# Side-chain replacements in an antibody against a DUF5348 protein

Target, a DUF5348 domain-containing protein from Flavobacteriales: MAELKFKEGDKVVMHSCYEAELEEYKGKIWICIEDSFTAKWGEECVFLEGFSGCFDCKYLTLVKL

Starting antibody Fv, numbered sequentially along each chain: VH: QVQLQQPGSELVRPGASVKLSCKASGYTFYWSDVHWVKQRPGQGLEWIGNIFPAYSIINYNEKFKRKATLTVDTSSNTAYMELSSLTSEDSAVYFCTVFAREYWGQGTSVTVSS VL: DVVMTQTPLSLPVSLGDQASISCRSSQSYLNFNGEDLVHWYLQKPGQSPKLLIYKVSNLDSGVPDRFSGSGSGTDFTLKISRVEAEDLGVYFCSQDFGSDITFGGGTKLEIK

The predicted pose of the binder on its target:
């Protein structure tokens, strides 16, 4: 449970969740403002610039160039 | 204008496979999850799964994991669902839908007939 | 596995009546913002489902304000204040996380 899925500065896009399909969020590239972490409920989460609260990393994927 | 184009019908034999298409236009296909939904005649709706076209990230309803295979072709903005080992239970209308189920294709009626 | 139970299965009405349709989920699911992800659809014969209400109580664009949604936790309700002929069809609720979606069994709204 110690391996970080995302690191500060990573660019990610949402997928496979209700929010990912909303007009505000679909196709939006987010920036991780800190390294991801394991929340107390066991899921890996990360904070995104401009998003209130943490976001479950399983619904994020790195933008590949 | 968001549009999802599906063929109207498919007639197939039991034990065969069929590959259904959902051609998207009017939005950025690459970044938008596509969902597939089954409806048997006179019955309710069942979610089959979704695919995120960027990197082909897929989630299946456990009930359909051995029945359906989701793929995309990002060069043609088309999502596909292949249904395998067809039986009469697979006779249904199959919809594709996007944008939190705001937009739906017209559905493809699949008839499995001997 | 989530189960969405709709009642009634058939709802005969006269035009102008109020209609009320119940949807009960087997589990309470909230998104990251603490919101219930329960939605309502109308399907008319030969057509695709049409989204009416998203996230319990928000009317989709172009949906008349005679439609309303309410509820929380596991119990959700769709109401039509004055049924019109265009409202007839089958209503479905859903609980929708984007990667796991469950639909209710449907309620047929029909003229008695």
């Amino acid at each position: 449970m110690a391996e970080l899925k995302f690191k500060e500065g990573d660019k990610v896009v949402m997928h496979s969740c209700y929010e990912a399909e909303l007009e505000e969020y679909k196709g939006k590239i987010w920036i991780c403002i800190e390294d991801s972490f394991t929340a107390k409920w066991g899921e890996e989460c990360v904070f995104l610039e401009g998003f209130s609260g943490c976001f479950d990393c399983k619904y994020l994927t790195l933008v590949k160039l | 204008q968001v549009q999802l184009q599906q063929p109207g019908s498919e007639l197939v034999r039991p034990g065969a496979s069929v590959k259904l298409s959902c051609k998207a236009s009017g939005y950025t296909f690459y970044w938008s999850d596509v969902h597939w939904v089954k409806q048997r005649p006179g019955q309710g709706l069942e979610w089959i799964g979704n695919i995120f076209p960027a990197y082909s990230i897929i989630n299946y309803n456990e009930k359909f994991k051995r029945k359906a295979t989701l793929t995309v072709d990002t060069s043609s903005n088309t999502a596909y669902m292949e249904l395998s080992s067809l039986t009469s239970e697979d006779s249904a209308v199959y919809f594709c839908t996007v944008f939190a189920r705001e937009y739906w294709g017209q559905g493809t009626s699949v008839t499995v007939s001997s | 596995d989530v189960v969405m139970t709709q009642t009634p299965l058939s709802l005969p009405v006269s035009l102008g009546d109020q209609a009320s349709i119940s949807c009960r989920s087997s589990q309470s699911y909230l998104n990251f913002n603490g919101e219930d992800l329960v939605h309502w659809y109308l399907q008319k014969p030969g057509q695709s489902p049409k989204l009416l209400i998203y996230k319990v109580s928000n009317l989709d664009s172009g949906v008349p304000d005679r439609f309303s949604g309410s509820g929380s936790g596991t119990d959700f309700t769709l109401k039509i204040s004055r049924v019109e002929a265009e409202d007839l069809g089958v209503y479905f609720c859903s609980q929708d996380f984007g990667s796991d979606i469950t639909f209710g069994g449907g309620t047929k709204l029909e003229i008695k």

All structures and binding effects described here were predicted by computation, and none was measured.

Mutant 1. With heavy A100F, in CDR-H3, the predicted grip on the target loosened. Heavy Ala100 had rested against target Tyr18 while its backbone hydrogen-bonded to target Glu21. The phenylalanine could not be placed with confidence, so its contacts were unknown. A site where the backbone itself touches the target may be poorly suited to a large ring. The starting design remained the incumbent, the best design so far.

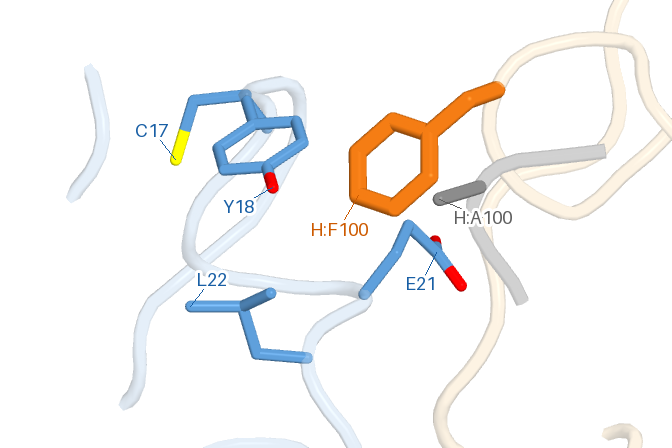
Heavy A100F near target Tyr18, Glu21 and Leu22, with the old side chain in gray, the new one in orange and target residues in blue. Throughout, dashed lines are the polar contacts of just the one model drawn; the text counts only contacts that most of the models share.

Mutant 2. Light D96L, in CDR-L3, preserved predicted binding and was not adopted. Light Asp96 had only grazed target Tyr18, whereas leucine packed against it, a natural pairing of a hydrocarbon with an aromatic ring. Heavy Asn50 also gained a hydrogen bond to target Ser16. However, light His39 lost its packing on Tyr18, and light Phe97 and Ser99 lost hydrogen bonds to the target backbone at Tyr18 and Ser16, respectively. The gains and losses may have cancelled.

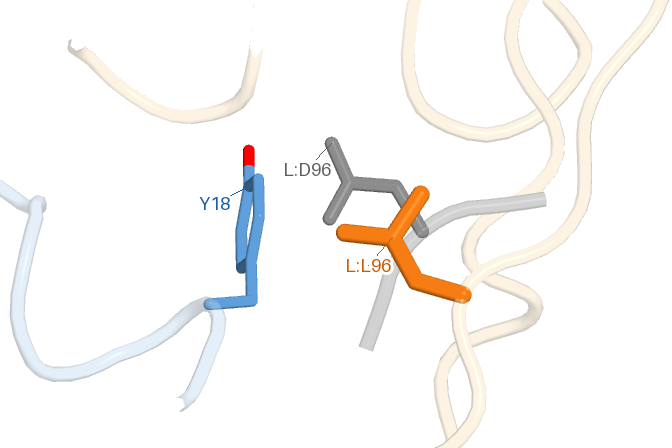
Light D96L beside target Tyr18.

Mutant 3. The heavy F99N variant, altered in CDR-H3, was predicted to gain affinity for the target. Heavy Phe99 had lain against target Lys26, and asparagine hydrogen-bonded to that residue instead. Lysine ends in a charged group that donates hydrogen bonds, and an amide oxygen can accept them, so the smaller polar side chain plausibly suited this spot better than the ring. This mutant became the incumbent.

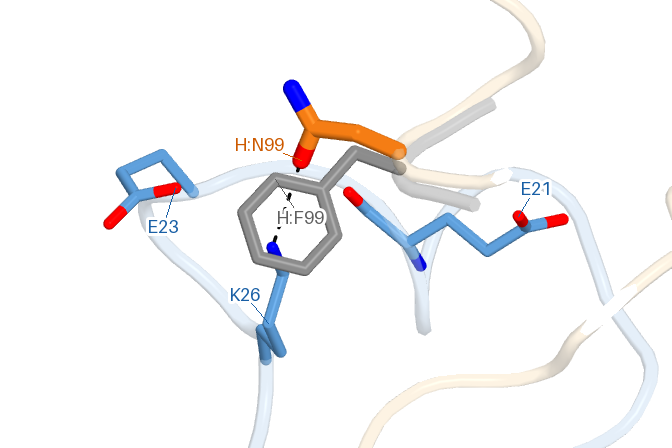
Heavy F99N with target Glu21, Glu23 and Lys26.

Mutant 4. Consider heavy Y55L, in CDR-H2, which tended to leave predicted binding alone. Heavy Tyr55 had packed against target Thr61 and Lys64 and hydrogen-bonded to the Lys64 backbone. Leucine, shorter and without a hydroxyl, kept only the Thr61 contact. Heavy Ile57 also left Thr61, and heavy Asp33 and light Ser99 lost hydrogen bonds to the backbone of target Ser16, while heavy His35 gained packing on target Glu21. The contacts did not explain why these losses cost so little. The incumbent kept its tyrosine.

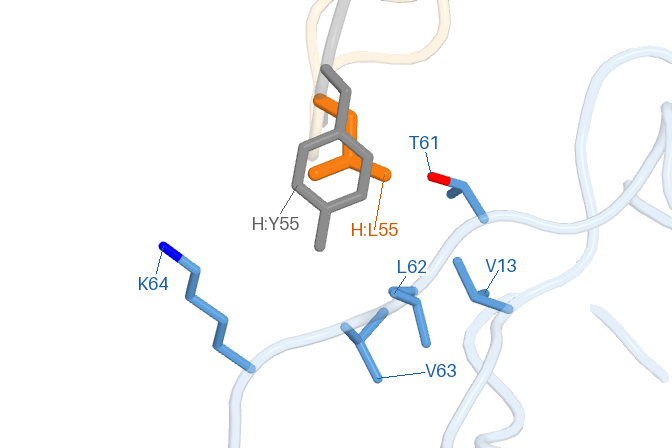
Heavy Y55L near target Val13, Thr61 and Lys64.

Mutant 5. What happened to predicted binding with light N31T, in CDR-L1, was that it stayed put. Light Asn31 had hydrogen-bonded to target Glu19, which the shorter threonine hardly reached. The backbone of neighbouring light Phe32 formed a hydrogen bond to Glu19 instead. The loop thus still offered the glutamate a polar partner, which may have made up for the loss. The replacement was not carried forward.

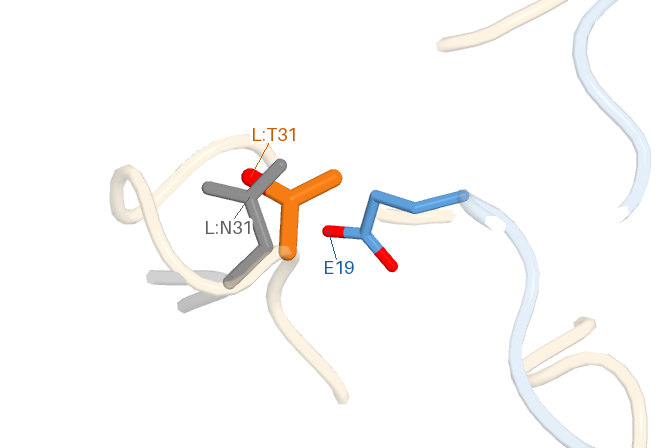
Light N31T beside target Glu19.

Mutant 6. The modelled grip of the heavy P53A variant on the target tightened. Neither proline nor alanine at this CDR-H2 position made a steady contact with the target, so the contacts offered no explanation. Proline restricts the backbone, and removing it may have let the loop settle more comfortably around heavy Phe52 and Tyr55, which did touch the target. This mutant became the incumbent, carrying heavy F99N and P53A.

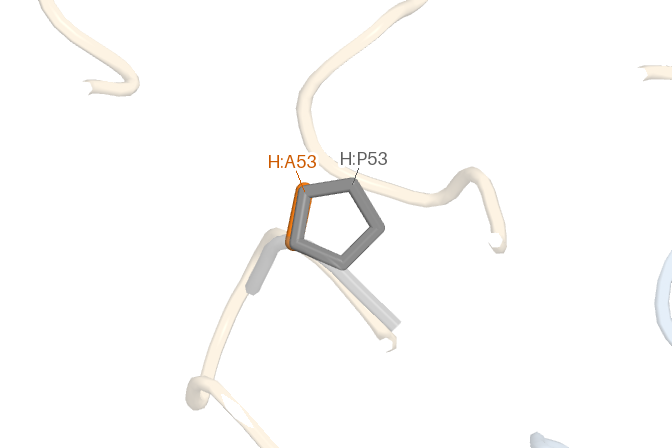
Heavy P53A, with no target residue close enough to be drawn.

Mutant 7. Heavy Y27I, in CDR-H1, diminished predicted binding and was set aside. Tyrosine and isoleucine alike only brushed target Lys26, and the differences lay elsewhere. Heavy Trp31 came away from target Val13 and Gly27, and heavy Phe52 also left Val13. Heavy Tyr55 picked up Val13, and the backbone of heavy Ala54 hydrogen-bonded to target Lys64. The branched isoleucine may have reshaped CDR-H1, costing aromatic packing that the new contacts did not repay.

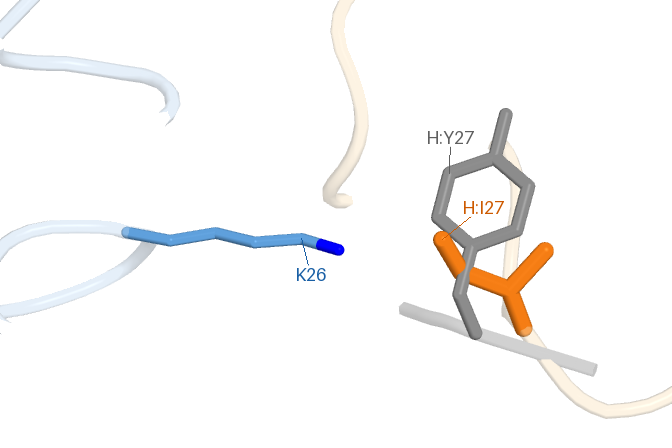
Heavy Y27I near target Lys26.

Mutant 8. Heavy Y55L, now made on the incumbent containing P53A, was predicted to lose affinity. As before, leucine held on to target Thr61 but gave up the tyrosine's packing on target Lys64 and its hydrogen bond to that backbone. This time no compensating contact appeared. The Lys64 contacts may have mattered more once the nearby proline was gone, a caution that a replacement tolerated in one background can be costly in another. Heavy Tyr55 stayed.

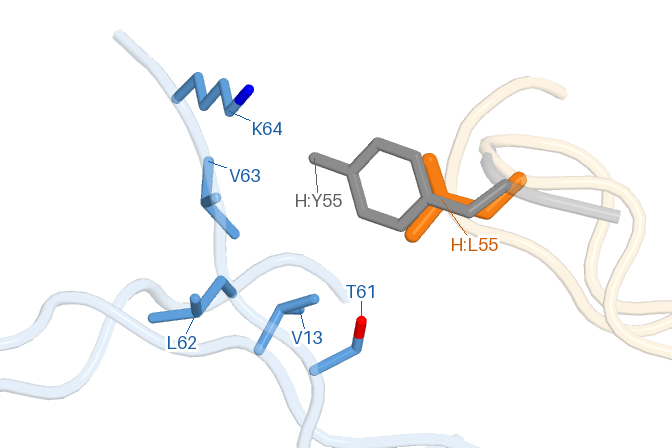
Heavy Y55L with target Thr61, Val63 and Lys64.

Mutant 9. Consider heavy D33Q, in CDR-H1, which tended to improve predicted binding. Heavy Asp33 had pressed against target Glu21, bringing negative charges together. The neutral, longer glutamine still packed on Glu21, reached target His15 and hydrogen-bonded to the backbone of target Ser16. Heavy Ala100 also gained packing on Glu21. Light Asn31 lost packing on target Glu19, and light Phe97 and Ser99 lost backbone hydrogen bonds to target Tyr18 and Ser16, respectively. Relief of the repulsion, together with the new contacts, probably outweighed those losses. The incumbent now carried heavy F99N, P53A and D33Q.

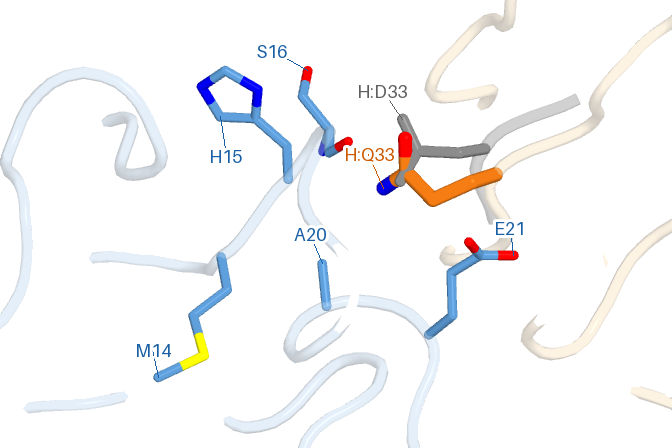
Heavy D33Q among target His15, Ser16 and Glu21.

Mutant 10. With heavy A100Y, predicted binding went down. Tyrosine kept the alanine's packing on target Tyr18 and Glu21 and the backbone hydrogen bond to Glu21, and it added packing on target Leu22. The contacts alone therefore did not account for the decline. Taken with the phenylalanine in mutant 1, the result suggested that a bulky ring here carried a cost, perhaps crowding or loop strain. The incumbent retained alanine.

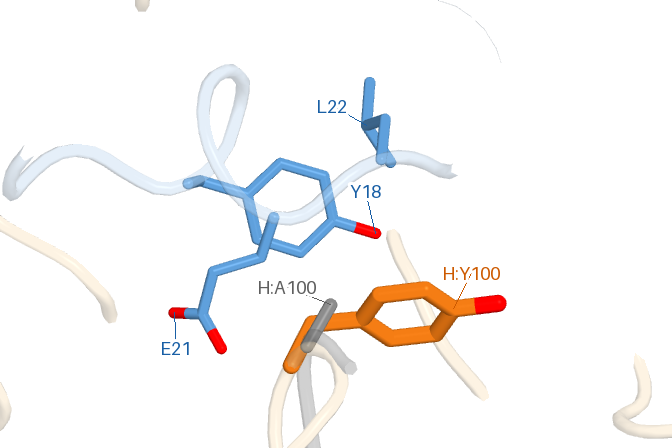
Heavy A100Y with target Tyr18, Glu21 and Leu22.

Mutant 11. The computed grip of the heavy F52Y variant loosened, and it was not kept. Heavy Phe52, in CDR-H2, had packed against target Val13 and His15, while tyrosine kept only His15. Heavy Gln33 shifted too, leaving His15 to pack on target Ser16 and hydrogen-bond to target Glu21. Tyrosine differs from phenylalanine only by a hydroxyl, and that polar group was probably a poor match for the nonpolar surface of Val13.

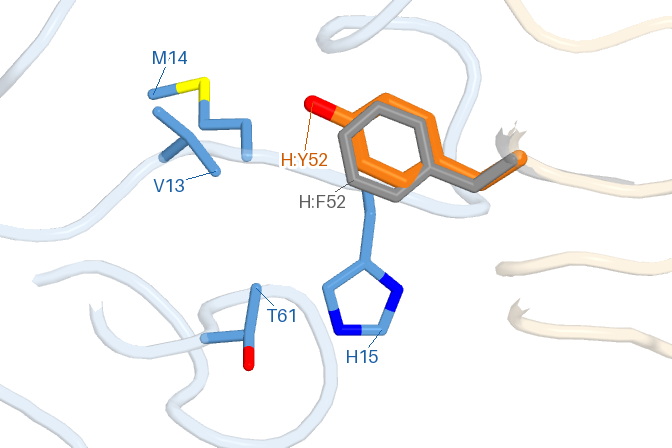
Heavy F52Y near target Val13, His15 and Thr61.

Mutant 12. Heavy F29P, in CDR-H1, diminished predicted binding, so the incumbent stood. Neither residue touched the target steadily, yet the interface shifted much as in mutant 7. Heavy Trp31 lost target Val13 and Gly27, and heavy Phe52 lost Val13. Heavy Tyr55 gained Val13, the heavy Ala54 backbone bonded to target Lys64, and heavy His35 packed on target Glu21. A phenylalanine at this position commonly anchors CDR-H1 in the antibody's core, so proline may have disturbed the support for Trp31.

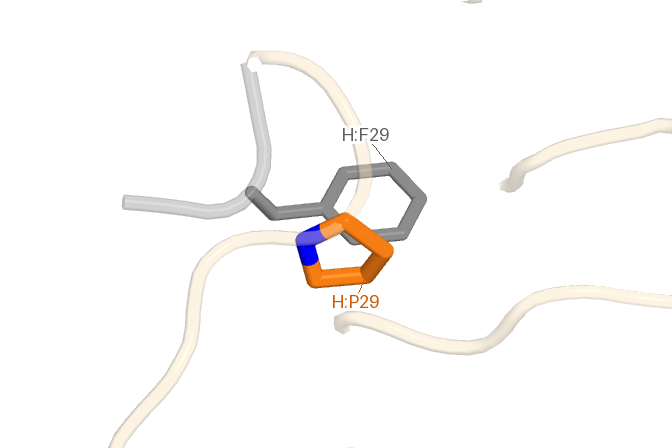
Heavy F29P, with no target residue near enough to be shown.

Mutant 13. The light G98S variant, altered in CDR-L3, was expected to keep the affinity of the incumbent. Light Gly98 had made only glancing contact with target Ser16, Cys17, Tyr18 and Tyr59. Serine supplied a hydroxyl that hydrogen-bonded to Tyr59. Light Ser99 also bonded to the Ser16 backbone, and heavy Tyr27 packed on and bonded to target Lys26. These additions brought no clear benefit, perhaps because new hydrogen bonds often just replace bonds to water. Glycine was retained.

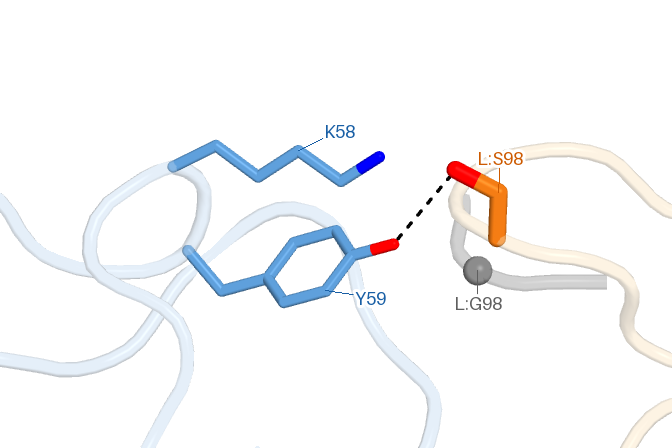
Light G98S near target Lys58 and Tyr59.

Mutant 14. Consider light D36N, in CDR-L1, which tended to leave modelled binding unchanged. Neither aspartate nor asparagine made a lasting contact with the target. Like heavy D33Q, this replacement swapped an acid for an amide, but here there was no close target carboxylate, and so presumably little repulsion to relieve. It was not adopted.

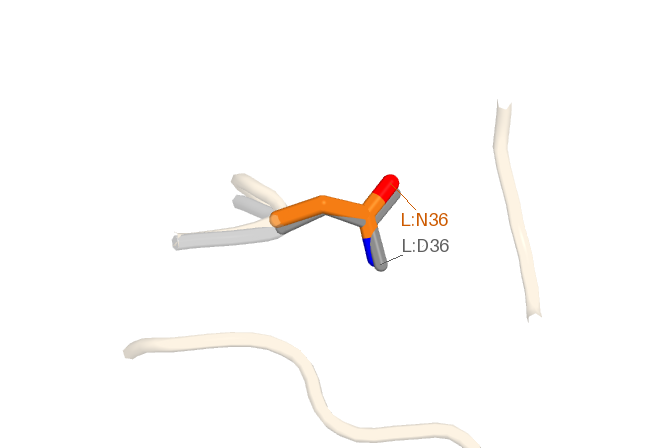
Light D36N, with no target residue within drawing range.

Mutant 15. With heavy Y27E, predicted binding held steady. Where heavy Tyr27 had only skimmed target Lys26, glutamate formed a salt bridge with it. Heavy Asn99 also regained its hydrogen bond to Lys26, which had lapsed in the incumbent's model. Unlike isoleucine in mutant 7, glutamate left the packing of heavy Trp31 intact, so an aromatic ring did not seem essential here. The salt bridge may only have offset the cost of shedding water from the charged groups. The incumbent was unchanged.

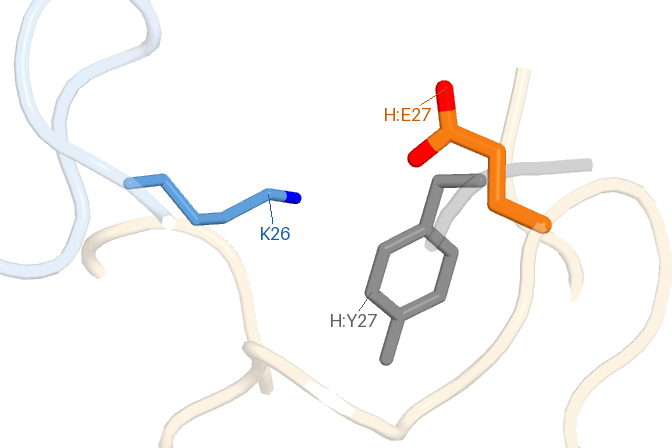
Heavy Y27E beside target Lys26.

Mutant 16. The predicted grip of the heavy I57L variant neither tightened nor loosened. Isoleucine and leucine at this CDR-H2 position both packed against target His15 and Thr61. They are equal in size and differ in branching, so this patch appeared to accept a medium-sized hydrophobic side chain of either shape. Isoleucine remained.

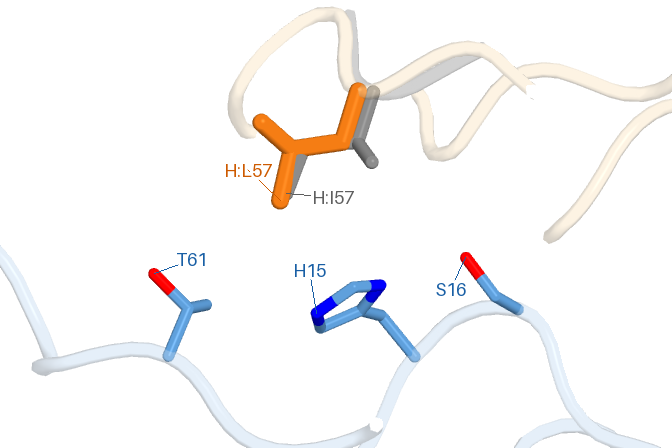
Heavy I57L with target His15, Ser16 and Thr61.

Mutant 17. Light N31Y preserved predicted binding and did not displace the incumbent. Tyrosine kept the asparagine's hydrogen bond to target Glu19 and added packing on Glu19 and target Tyr59. Light Asn33 also bonded to Glu19, and light Phe32 moved from target Phe51 to target Asp56 and Tyr59. Meanwhile, heavy Ala100 lost packing on target Glu21, and light Asp96 lost it on target Tyr18. As with threonine in mutant 5, CDR-L1 seemed to adjust by trading contacts while keeping Glu19 paired.

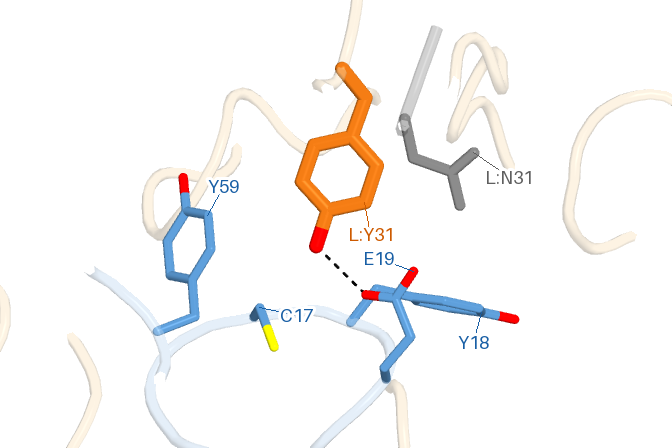
Light N31Y near target Tyr18, Glu19 and Tyr59.

Mutant 18. The heavy N50Y variant, altered in CDR-H2, was predicted to lose a great deal of affinity and was discarded. Heavy Asn50 had scarcely touched target Ser16, whereas tyrosine packed against it and hydrogen-bonded to it. Heavy Tyr27 bonded to target Lys26, heavy Tyr55 packed on target Val13, and light Ser99 bonded to the Ser16 backbone. Only the packing of heavy Gln33 on target His15 was lost, so the contacts did not explain the size of the drop. The ring may have crowded a region already occupied by heavy Gln33, heavy Asn59 and light Ser99.

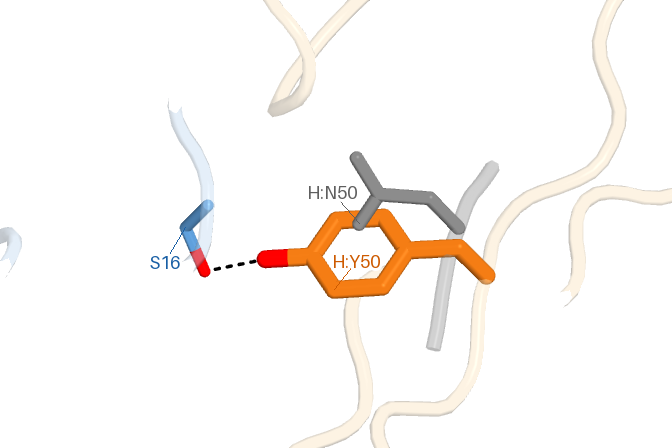
Heavy N50Y beside target Ser16.

The best design overall was mutant 9, which combined heavy D33Q, P53A and F99N with an unchanged light chain. Its interface was modelled with confidence, and its predicted binding was far better than that of the starting design.

Final design: VH: QVQLQQPGSELVRPGASVKLSCKASGYTFYWSQVHWVKQRPGQGLEWIGNIFAAYSIINYNEKFKRKATLTVDTSSNTAYMELSSLTSEDSAVYFCTVNAREYWGQGTSVTVSS VL: DVVMTQTPLSLPVSLGDQASISCRSSQSYLNFNGEDLVHWYLQKPGQSPKLLIYKVSNLDSGVPDRFSGSGSGTDFTLKISRVEAEDLGVYFCSQDFGSDITFGGGTKLEIK

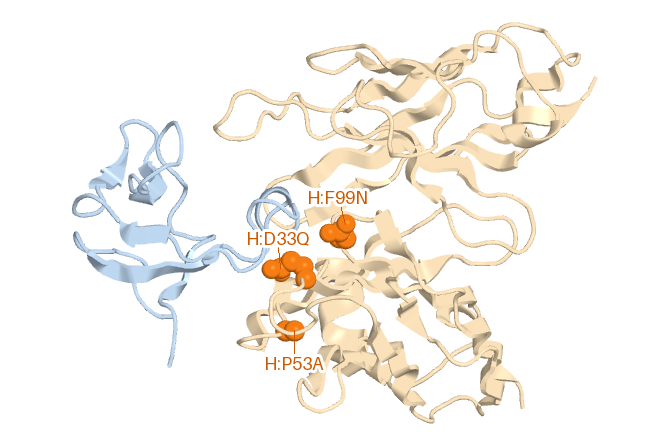
The whole final complex, with the target in pale blue, the antibody in pale orange and the side chains that differ from the start as orange spheres.

Around target Glu21, the predictions favored neutral or positive partners. Heavy Arg101 formed a salt bridge with it, heavy His35 a hydrogen bond, and the small heavy Ala100 a backbone hydrogen bond. Glutamine was preferred to aspartate at heavy 33, where it also reached target His15 and Ser16. Near target Lys26, asparagine was preferred to phenylalanine at heavy 99, although its hydrogen bond did not persist in the final model.

Along target Val13, His15, Thr61 and Lys64, the predictions favored aromatic and hydrophobic packing: tryptophan at heavy 31, phenylalanine at 52, tyrosine at 55, and isoleucine or leucine at 57. Behind those contacts, they favored alanine over proline at heavy 53 and keeping phenylalanine at heavy 29. On the light chain, Leu37, His39, Lys55 and Asp96 surrounded target Tyr18, while position 31, facing target Glu19, tolerated asparagine, threonine or tyrosine.

The predictions argued against an acid beside target Glu21, large rings at heavy 100, a hydroxyl on the ring at heavy 52, isoleucine at heavy 27, proline at heavy 29, leucine at heavy 55 once Ala53 was present and, most strongly, tyrosine at heavy 50. Added contacts alone often brought no predicted gain, and the favored design was one that removed a charge conflict while keeping its aromatic packing on the target's Val13 and His15.